User: The target is a dinitrogenase iron-molybdenum cofactor biosynthesis domain-containing protein from Ignavibacteriota, possibly just one domain of it. The site lies along an exposed strand edge, and the binder is an 85-residue minibinder.

Target sequence: MLNKKSKKIKSVKIISSGRIAIPAMGKTLDAFVSDSLGRAPFIIIYDVETQKFESCENPGFTLKDGSGLKVSEIILENKATILLTREIGTKAYSVLMKEHIDIHLLNSGGTVNSAIKKFLTDQQ

Starting binder: NSPYKKKILDVEFELLGETKDNFTFHMIIRDEKGELDLEVLISKSGKPLDIKDNSPPSTKLKVPPHIMEVPGIRVVMVTLAAQAQ

The two are predicted to dock like this:
């Protein structure tokens, strides 16, 4: 008679919704993540629930000053709730933390898609 | 209360059985509003084949779209299946 205690049970925590902003060198998920937040030419917005994305041009790319504040406006106007970035300046950090954006620092480059997948997988 | 707010679900798996080609899992999904009681069928390669919702009609939590495509979910199911033998 088999012992039912031999059944295996495992629990995980899953992010089921969220809107991820990622600074990018292009308009698609295959683009590389930008090394810079405020000077990234594009911001990708990825919806965790629908798995669809959109891209925004970042006019702060050309600013001498205020690029951190401008990119923060773009992130907030596009209703992001999570930011994946390789770096963040003091002004952008202050604004986004006050607005309760979940900021995650990426250790390496790679594509937007690989950064998103790693982030969602590491939540275990 | 943005619809884009980060939400985290607790997901529990129990391997129910194995056929020649498939695995069947009990999958319970919980949040602050309640829980879903699901039965999930996957192929031996980890491909999702079917989801049956066994939850009461009054249940307010809905099956998240694309839940079976979440890498963490598939890794857990494959791991449990491998540990069964």
């Amino acid at each position: 008679m088999l012992n039912k205690k031999s059944k295996k049970i495992k629990s995980v925590k899953i992010i089921s919704s969220g809107r991820i902003a990622i600074p990018a060198m292009g308009k698609t998920l295959d683009a590389f993540v930008s090394d810079s937040l405020g000077r990234a030419p594009f911001i990708i917005i990825y919806d965790v629930e629908t798995q669809k994305f959109e891209s925004c041009e970042n006019p702060g790319f050309t600013l001498k000053d205020g690029s951190g504040l401008k990119v923060s406006e773009i992130i907030l106007e596009n209703k992001a709730t999570i930011l994946l970035t390789r770096e963040i300046g003091t002004k952008a950090y202050s604004v986004l933390m006050k607005e309760h954006i979940d900021i995650h620092l990426l250790n390496s480059g790679g594509t937007v898609n690989s950064a998103i997948k790693k982030f969602l997988t590491d939540q275990q | 209360n943005s619809p884009y707010k980060k939400k985290i679900l607790d997901v529990e798996f129990e391997l129910l059985g194995e056929t020649k080609d498939n695995f069947t899992f009990h999958m319970i999904i919980r949040d602050e509003k309640g829980e879903l009681d699901l039965e999930v069928l996957i192929s031996k390669s980890g491909k999702p084949l079917d989801i049956k919702d066994n939850s009461p009609p009054s249940t307010k939590l809905k099956v998240p779209p694309h839940i079976m495509e979440v890498p963490g979910i598939r890794v857990v199911m494959v791991t449990l299946a491998a540990q069964a033998q």

How do they meet?

Model: Every structure and binding outcome here is computed, with no experiment behind it. The binder's first strand pairs with the target's: binder Lys7, Leu9, Val11 and Phe13 form backbone hydrogen bonds along target Ser17, Ser16, Ile14, Val12 and Lys10. A binder helix lies alongside. Each mutant is built on, and compared with, the best design so far, called the incumbent.

User: What happens with E14L and L80S together?

Model: This mutant is predicted to bind far worse. Originally, binder Glu14 rests against target Lys7, and binder Leu80 against target Lys10. Removing a negative charge near lysines could hurt, as could shrinking a hydrophobic helix residue. The model cannot place the mutant reliably, so its contacts are unknown, and neither substitution can be singled out.

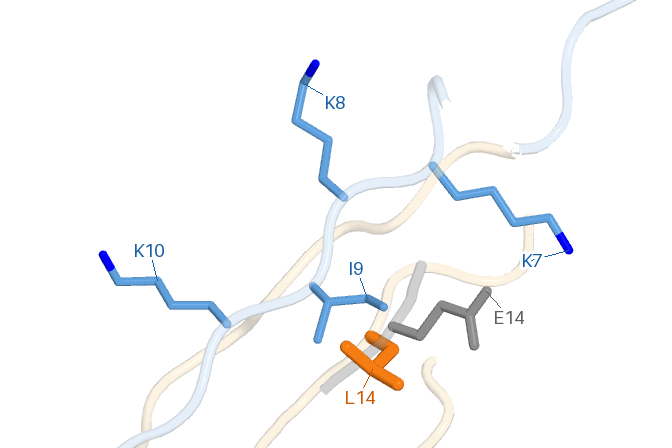
E14L overlaid on the earlier pose near target Lys7 and Lys10, with the old side chain gray, the new one orange and target residues blue. Throughout, dashed lines are the polar contacts of just the one model drawn; the discussion ignores those that don't recur across predictions.

User: And L9F with P64V?

Model: The pair scores far below the incumbent. Binder Leu9 bonds to the backbone of target Ile14 and leans on target Ser16, while binder Pro64 has no consistent target contact. An aromatic ring might crowd the paired strands, or losing proline might loosen the approach to the helix, but no dependable pose emerges to check either idea.

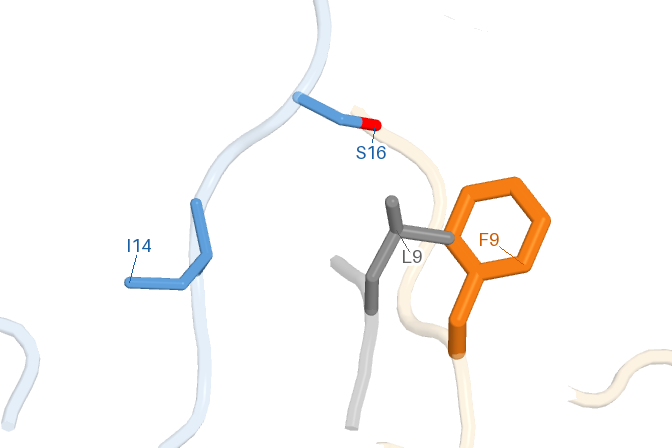
L9F superimposed on the earlier pose, beside target Ile14 and Ser16.

User: How about L9W and P71H?

Model: By the model, that mutant is less likely to bind. Tryptophan adds considerable bulk beside target Ile14 and Ser16, and histidine replaces a binder proline that only grazes target Thr121. The binding geometry is uncertain, and since the drop is smaller than with L9F and P64V, size at position 9 is probably not the whole story.

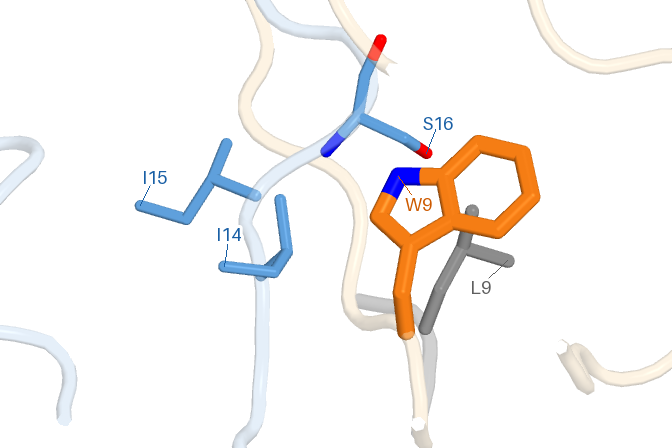
L9W overlaid on the earlier pose, with target Ile14, Ile15 and Ser16.

User: What do G72Y and L80Y do?

Model: Predicted binding gets worse. Binder Gly72 just brushes target Gln124, and binder Leu80 meets target Lys10. Two large rings may be hard to accommodate on this helix, although without a trustworthy pose that remains a guess.

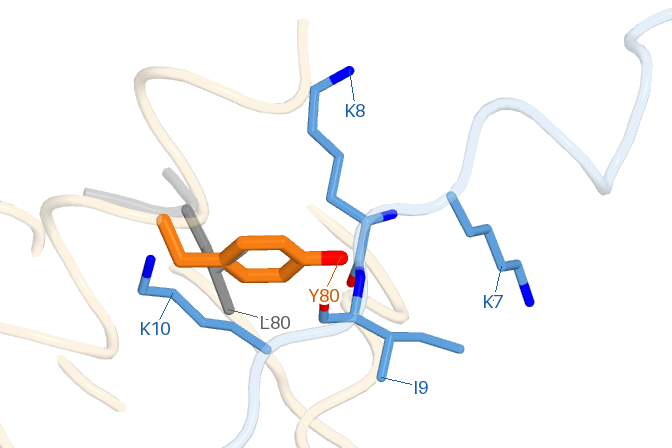
L80Y set onto the earlier pose, near target Lys7 through Lys10.

User: Suppose K7P is combined with L9F?

Model: The modelled interface deteriorates sharply. Binder Lys7 forms backbone hydrogen bonds with target Ser16 and Ser17. Proline lacks an amide hydrogen and restricts the backbone, so it could disrupt that pairing. However, L9F is also present, and the model settles on no clear arrangement.

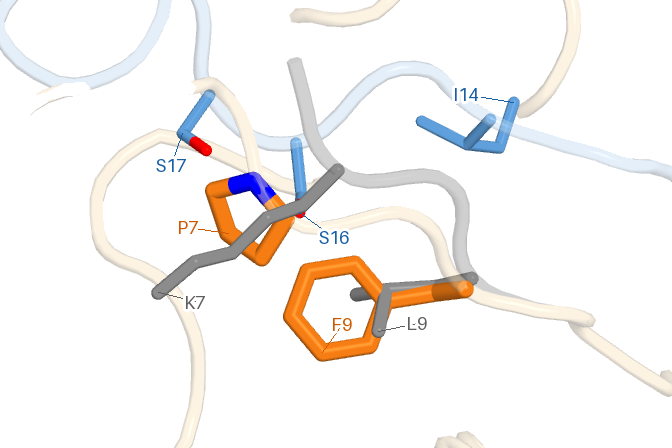
K7P and L9F overlaid on the earlier pose, along target Ile14, Ser16 and Ser17.

User: What about K7N with H66Y?

Model: This one scores far below the incumbent, which is still the starting design. Asparagine shortens and neutralizes the binder side chain lying against target Ser17, while tyrosine enlarges the one touching target Thr50 and Gln51. Either could be responsible, and the new contacts cannot be read with confidence.

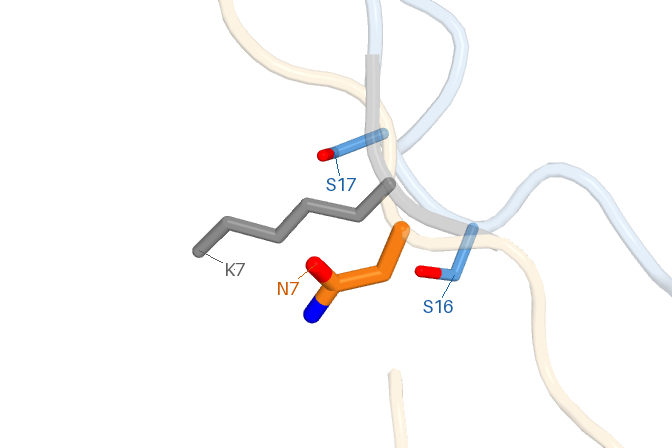
K7N superimposed on the earlier pose, next to target Ser16 and Ser17.

User: How does V70Q fare?

Model: It is predicted to bind better and becomes the incumbent. Binder Val70 touches target Ile14; glutamine keeps that contact and adds a hydrogen bond to the backbone of target Ile15. Its longer reach and amide tip plausibly account for the gain, even though binder Val76 loses touch with target Lys10.

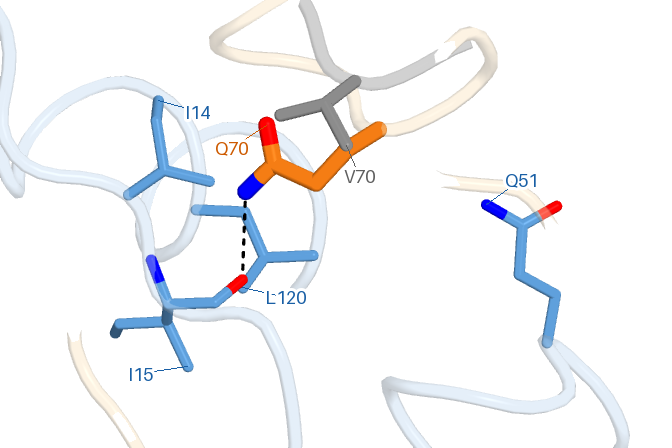
V70Q among target Ile14, Ile15, Gln51 and Leu120.

User: With Gln70 in place, what does G72A do?

Model: The mutant scores below the incumbent. Binder Gly72 skims target Ile14, Leu120 and Thr121, and alanine adds only a faint contact with target Val12. Elsewhere, binder Leu9 gains contact with target Ile14, and binder Val76 with target Lys10. These gains do not explain a decline; perhaps even a methyl group hinders the helix's close approach.

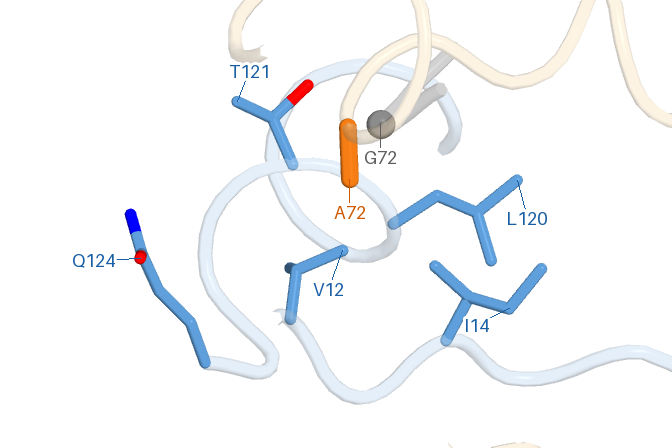
G72A with target Val12, Ile14, Leu120, Thr121 and Gln124.

User: And Y4H together with E12N?

Model: The prediction is about level, so the incumbent stays. Like the tyrosine, binder His4 touches target Arg19 and Lys79 and bonds to target Thr81 through its backbone; it also adds a backbone hydrogen bond with target Arg19. Binder position 12 trades contact with target Ile9 for a hydrogen bond to target Ser11. Both substitutions may be neutral, or they may cancel.

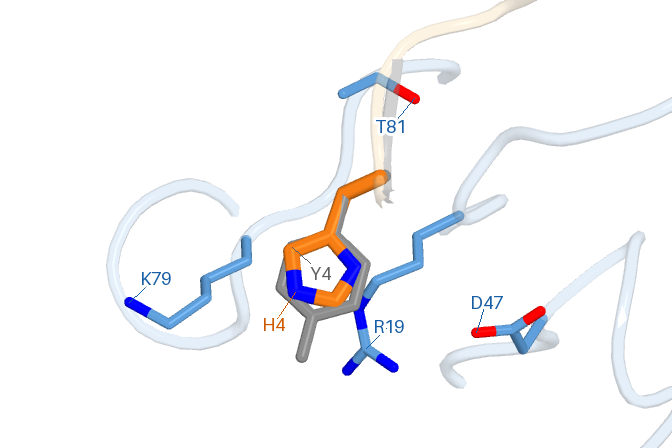
Y4H near target Arg19, Asp47, Lys79 and Thr81.

User: What is the effect of M77Q?

Model: The model makes binding less likely. Neither methionine nor glutamine at binder position 77 makes lasting contact with the target, so the interface offers no explanation. A more polar residue might weaken the binder's own helix packing.

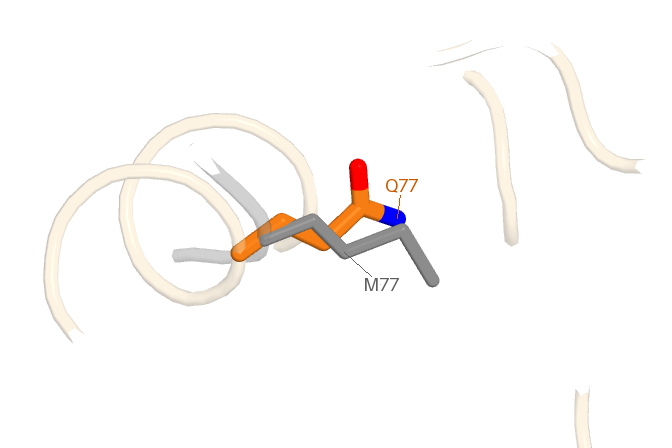
M77Q, with no target residue close enough to be drawn.

User: What about V11L?

Model: It is predicted to bind worse. Both binder residues pair with the backbone of target Val12 and touch target Ile14, so the contacts reveal no cause. Leucine is larger and lacks valine's strand-favoring beta branch, and may fit this spot less comfortably.

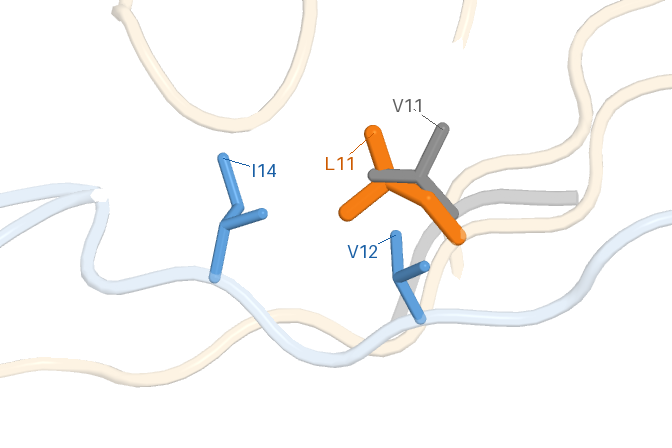
V11L beside target Val12 and Ile14.

User: How does P71F compare?

Model: It scores about the same and is not kept. Binder Pro71 rests on target Leu120, whereas phenylalanine meets target Ile14 in a shifted pose. Binder Val11 switches its side-chain contact from target Ile14 to Val12, binder Glu12 gains a salt bridge with target Lys4, and binder Lys7 adds a hydrogen bond to target Ser17. Binder Tyr4 and Pro65 lose their links to target Thr81 and Glu49, respectively. The exchanges seem to balance.

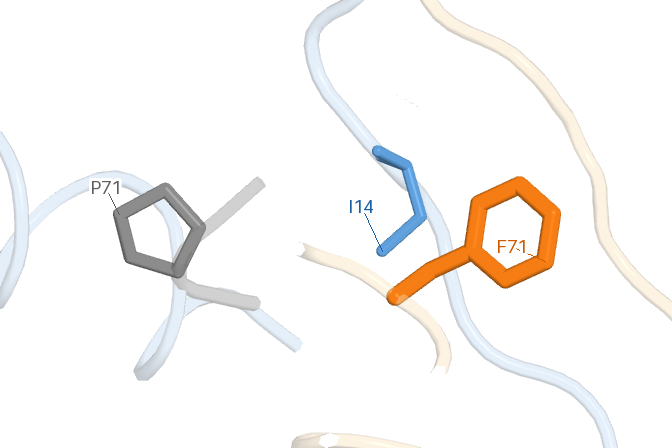
P71F beside target Ile14, with the old binder overlaid on the new pose.

User: And K7G alone?

Model: The modelled interface deteriorates greatly, leaving no reliable pose. Here the substitution is isolated, so binder position 7 itself matters. Glycine could in principle still bond to the backbone of target Ser16 and Ser17, but it removes the side chain lying against Ser17 and probably makes the strand too flexible.

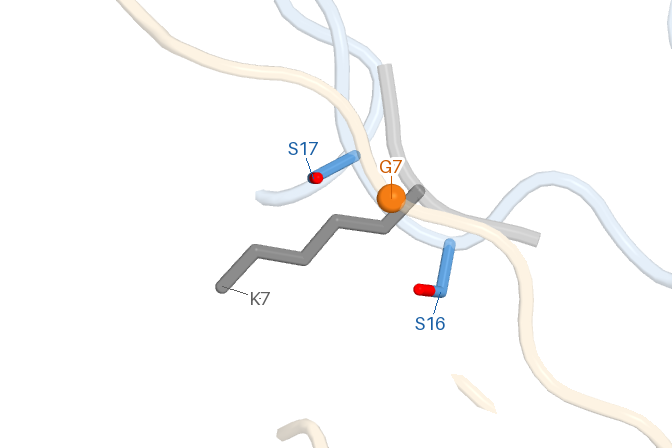
K7G overlaid on the earlier pose, by target Ser16 and Ser17.

User: What comes of K7R with P71I?

Model: This mutant scores above the incumbent and replaces it, retaining Gln70. Binder Arg7 preserves the strand pairing and adds hydrogen bonds from its backbone to target Ser16 and Ser17. Binder position 71 moves from target Leu120 to Ile14, a natural hydrophobic partner for isoleucine.

The pose shifts: binder Phe13 gains contact with target Lys10 and Ser11, binder Val11 turns from target Ile14 to Val12, and binder Pro65 and His66 lose target Glu49 and Thr50, respectively. The strands may be better seated, but the credit cannot be divided between the substitutions.

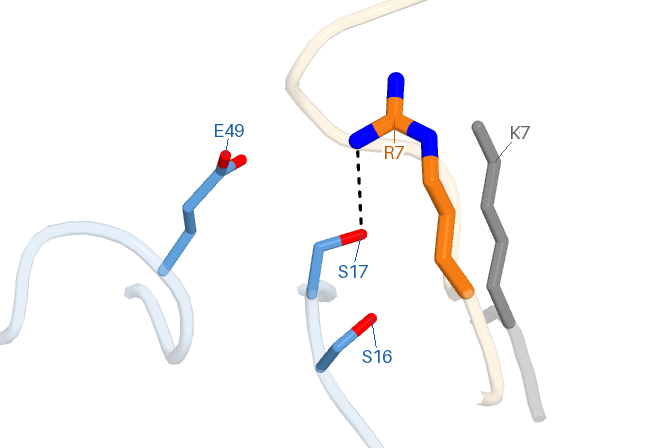
K7R with target Ser16, Ser17 and Glu49.

User: From there, what do V11A and Q70M do?

Model: Predicted binding is essentially unchanged, and the incumbent stands. Binder Ala11 keeps the backbone pairing with target Val12 but loses side-chain contact with it, as does binder Phe13. Binder Gln70, which in the shifted pose only grazes target Ile14, Leu120 and Thr121, gives way to a methionine that settles against Leu120. A gain on the helix might offset a loss on the strand.

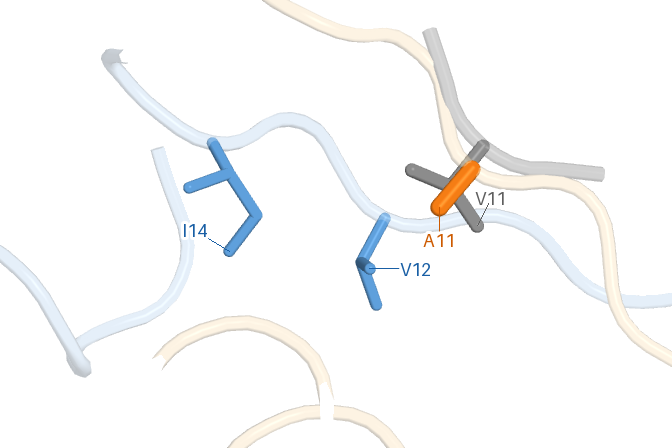
V11A next to target Val12 and Ile14.

User: And Q70I?

Model: The modelled interface improves, making this the incumbent. Binder Ile70 turns glutamine's glancing contacts with target Ile14, Leu120 and Thr121 into close packing, although binder Arg74 loses a hydrogen bond to the backbone of target Thr121. Glutamine had already lost its bond to target Ile15, so a branched hydrophobic side chain probably suits this largely nonpolar patch better in the present pose.

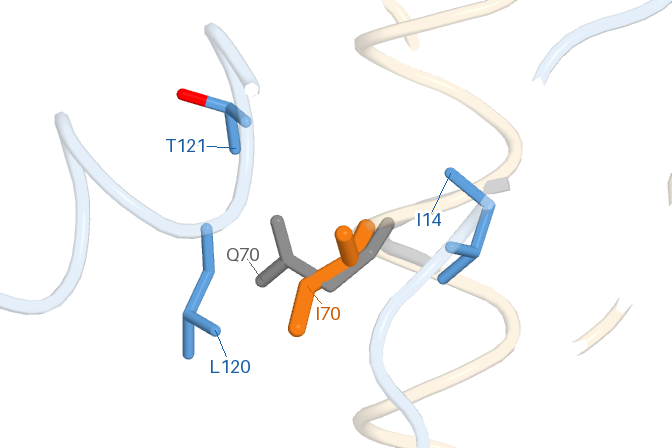
Q70I with target Ile14, Leu120 and Thr121.

User: Which design is best overall?

Model: That mutant, which differs from the start by K7R, V70I and P71I. It is predicted to bind far better than the starting design, and the model is confident in its interface.

Final binder: NSPYKKRILDVEFELLGETKDNFTFHMIIRDEKGELDLEVLISKSGKPLDIKDNSPPSTKLKVPPHIMEIIGIRVVMVTLAAQAQ

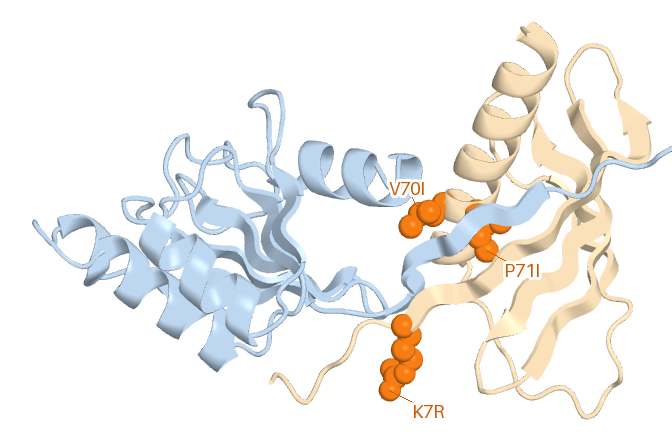
The final complex, with the target pale blue, the binder pale orange and side chains that differ from the start as orange spheres.

User: So what does this target want from a binder?

Model: The predictions favor a well-formed strand, with binder positions 7, 9, 11 and 13 pairing along target Lys10 to Ser17. They favor a long, basic side chain at binder position 7, with Leu9, Val11 and Phe13 retained. Around that strand, binder Tyr4 meets target Arg19 and Lys79, binder Lys6 forms a salt bridge with target Asp102, and binder His66 makes hydrogen bonds around target Val48, Glu49 and Gln51.

On the binder helix, they favor branched hydrophobic residues: Ile70 spans target Ile14, Leu120 and Thr121, and Ile71 adds cover for Ile14, though its benefit appears only together with Arg7. Binder Arg74 lies across target Val12, Ile14, Thr121 and Gln123.

The predictions argue against glycine at binder position 7, leucine at 11, alanine at 72 and glutamine at 77. Proline or asparagine at 7, aromatic residues at 9 and replacements of Leu80 also warrant caution, but that evidence comes only from paired substitutions.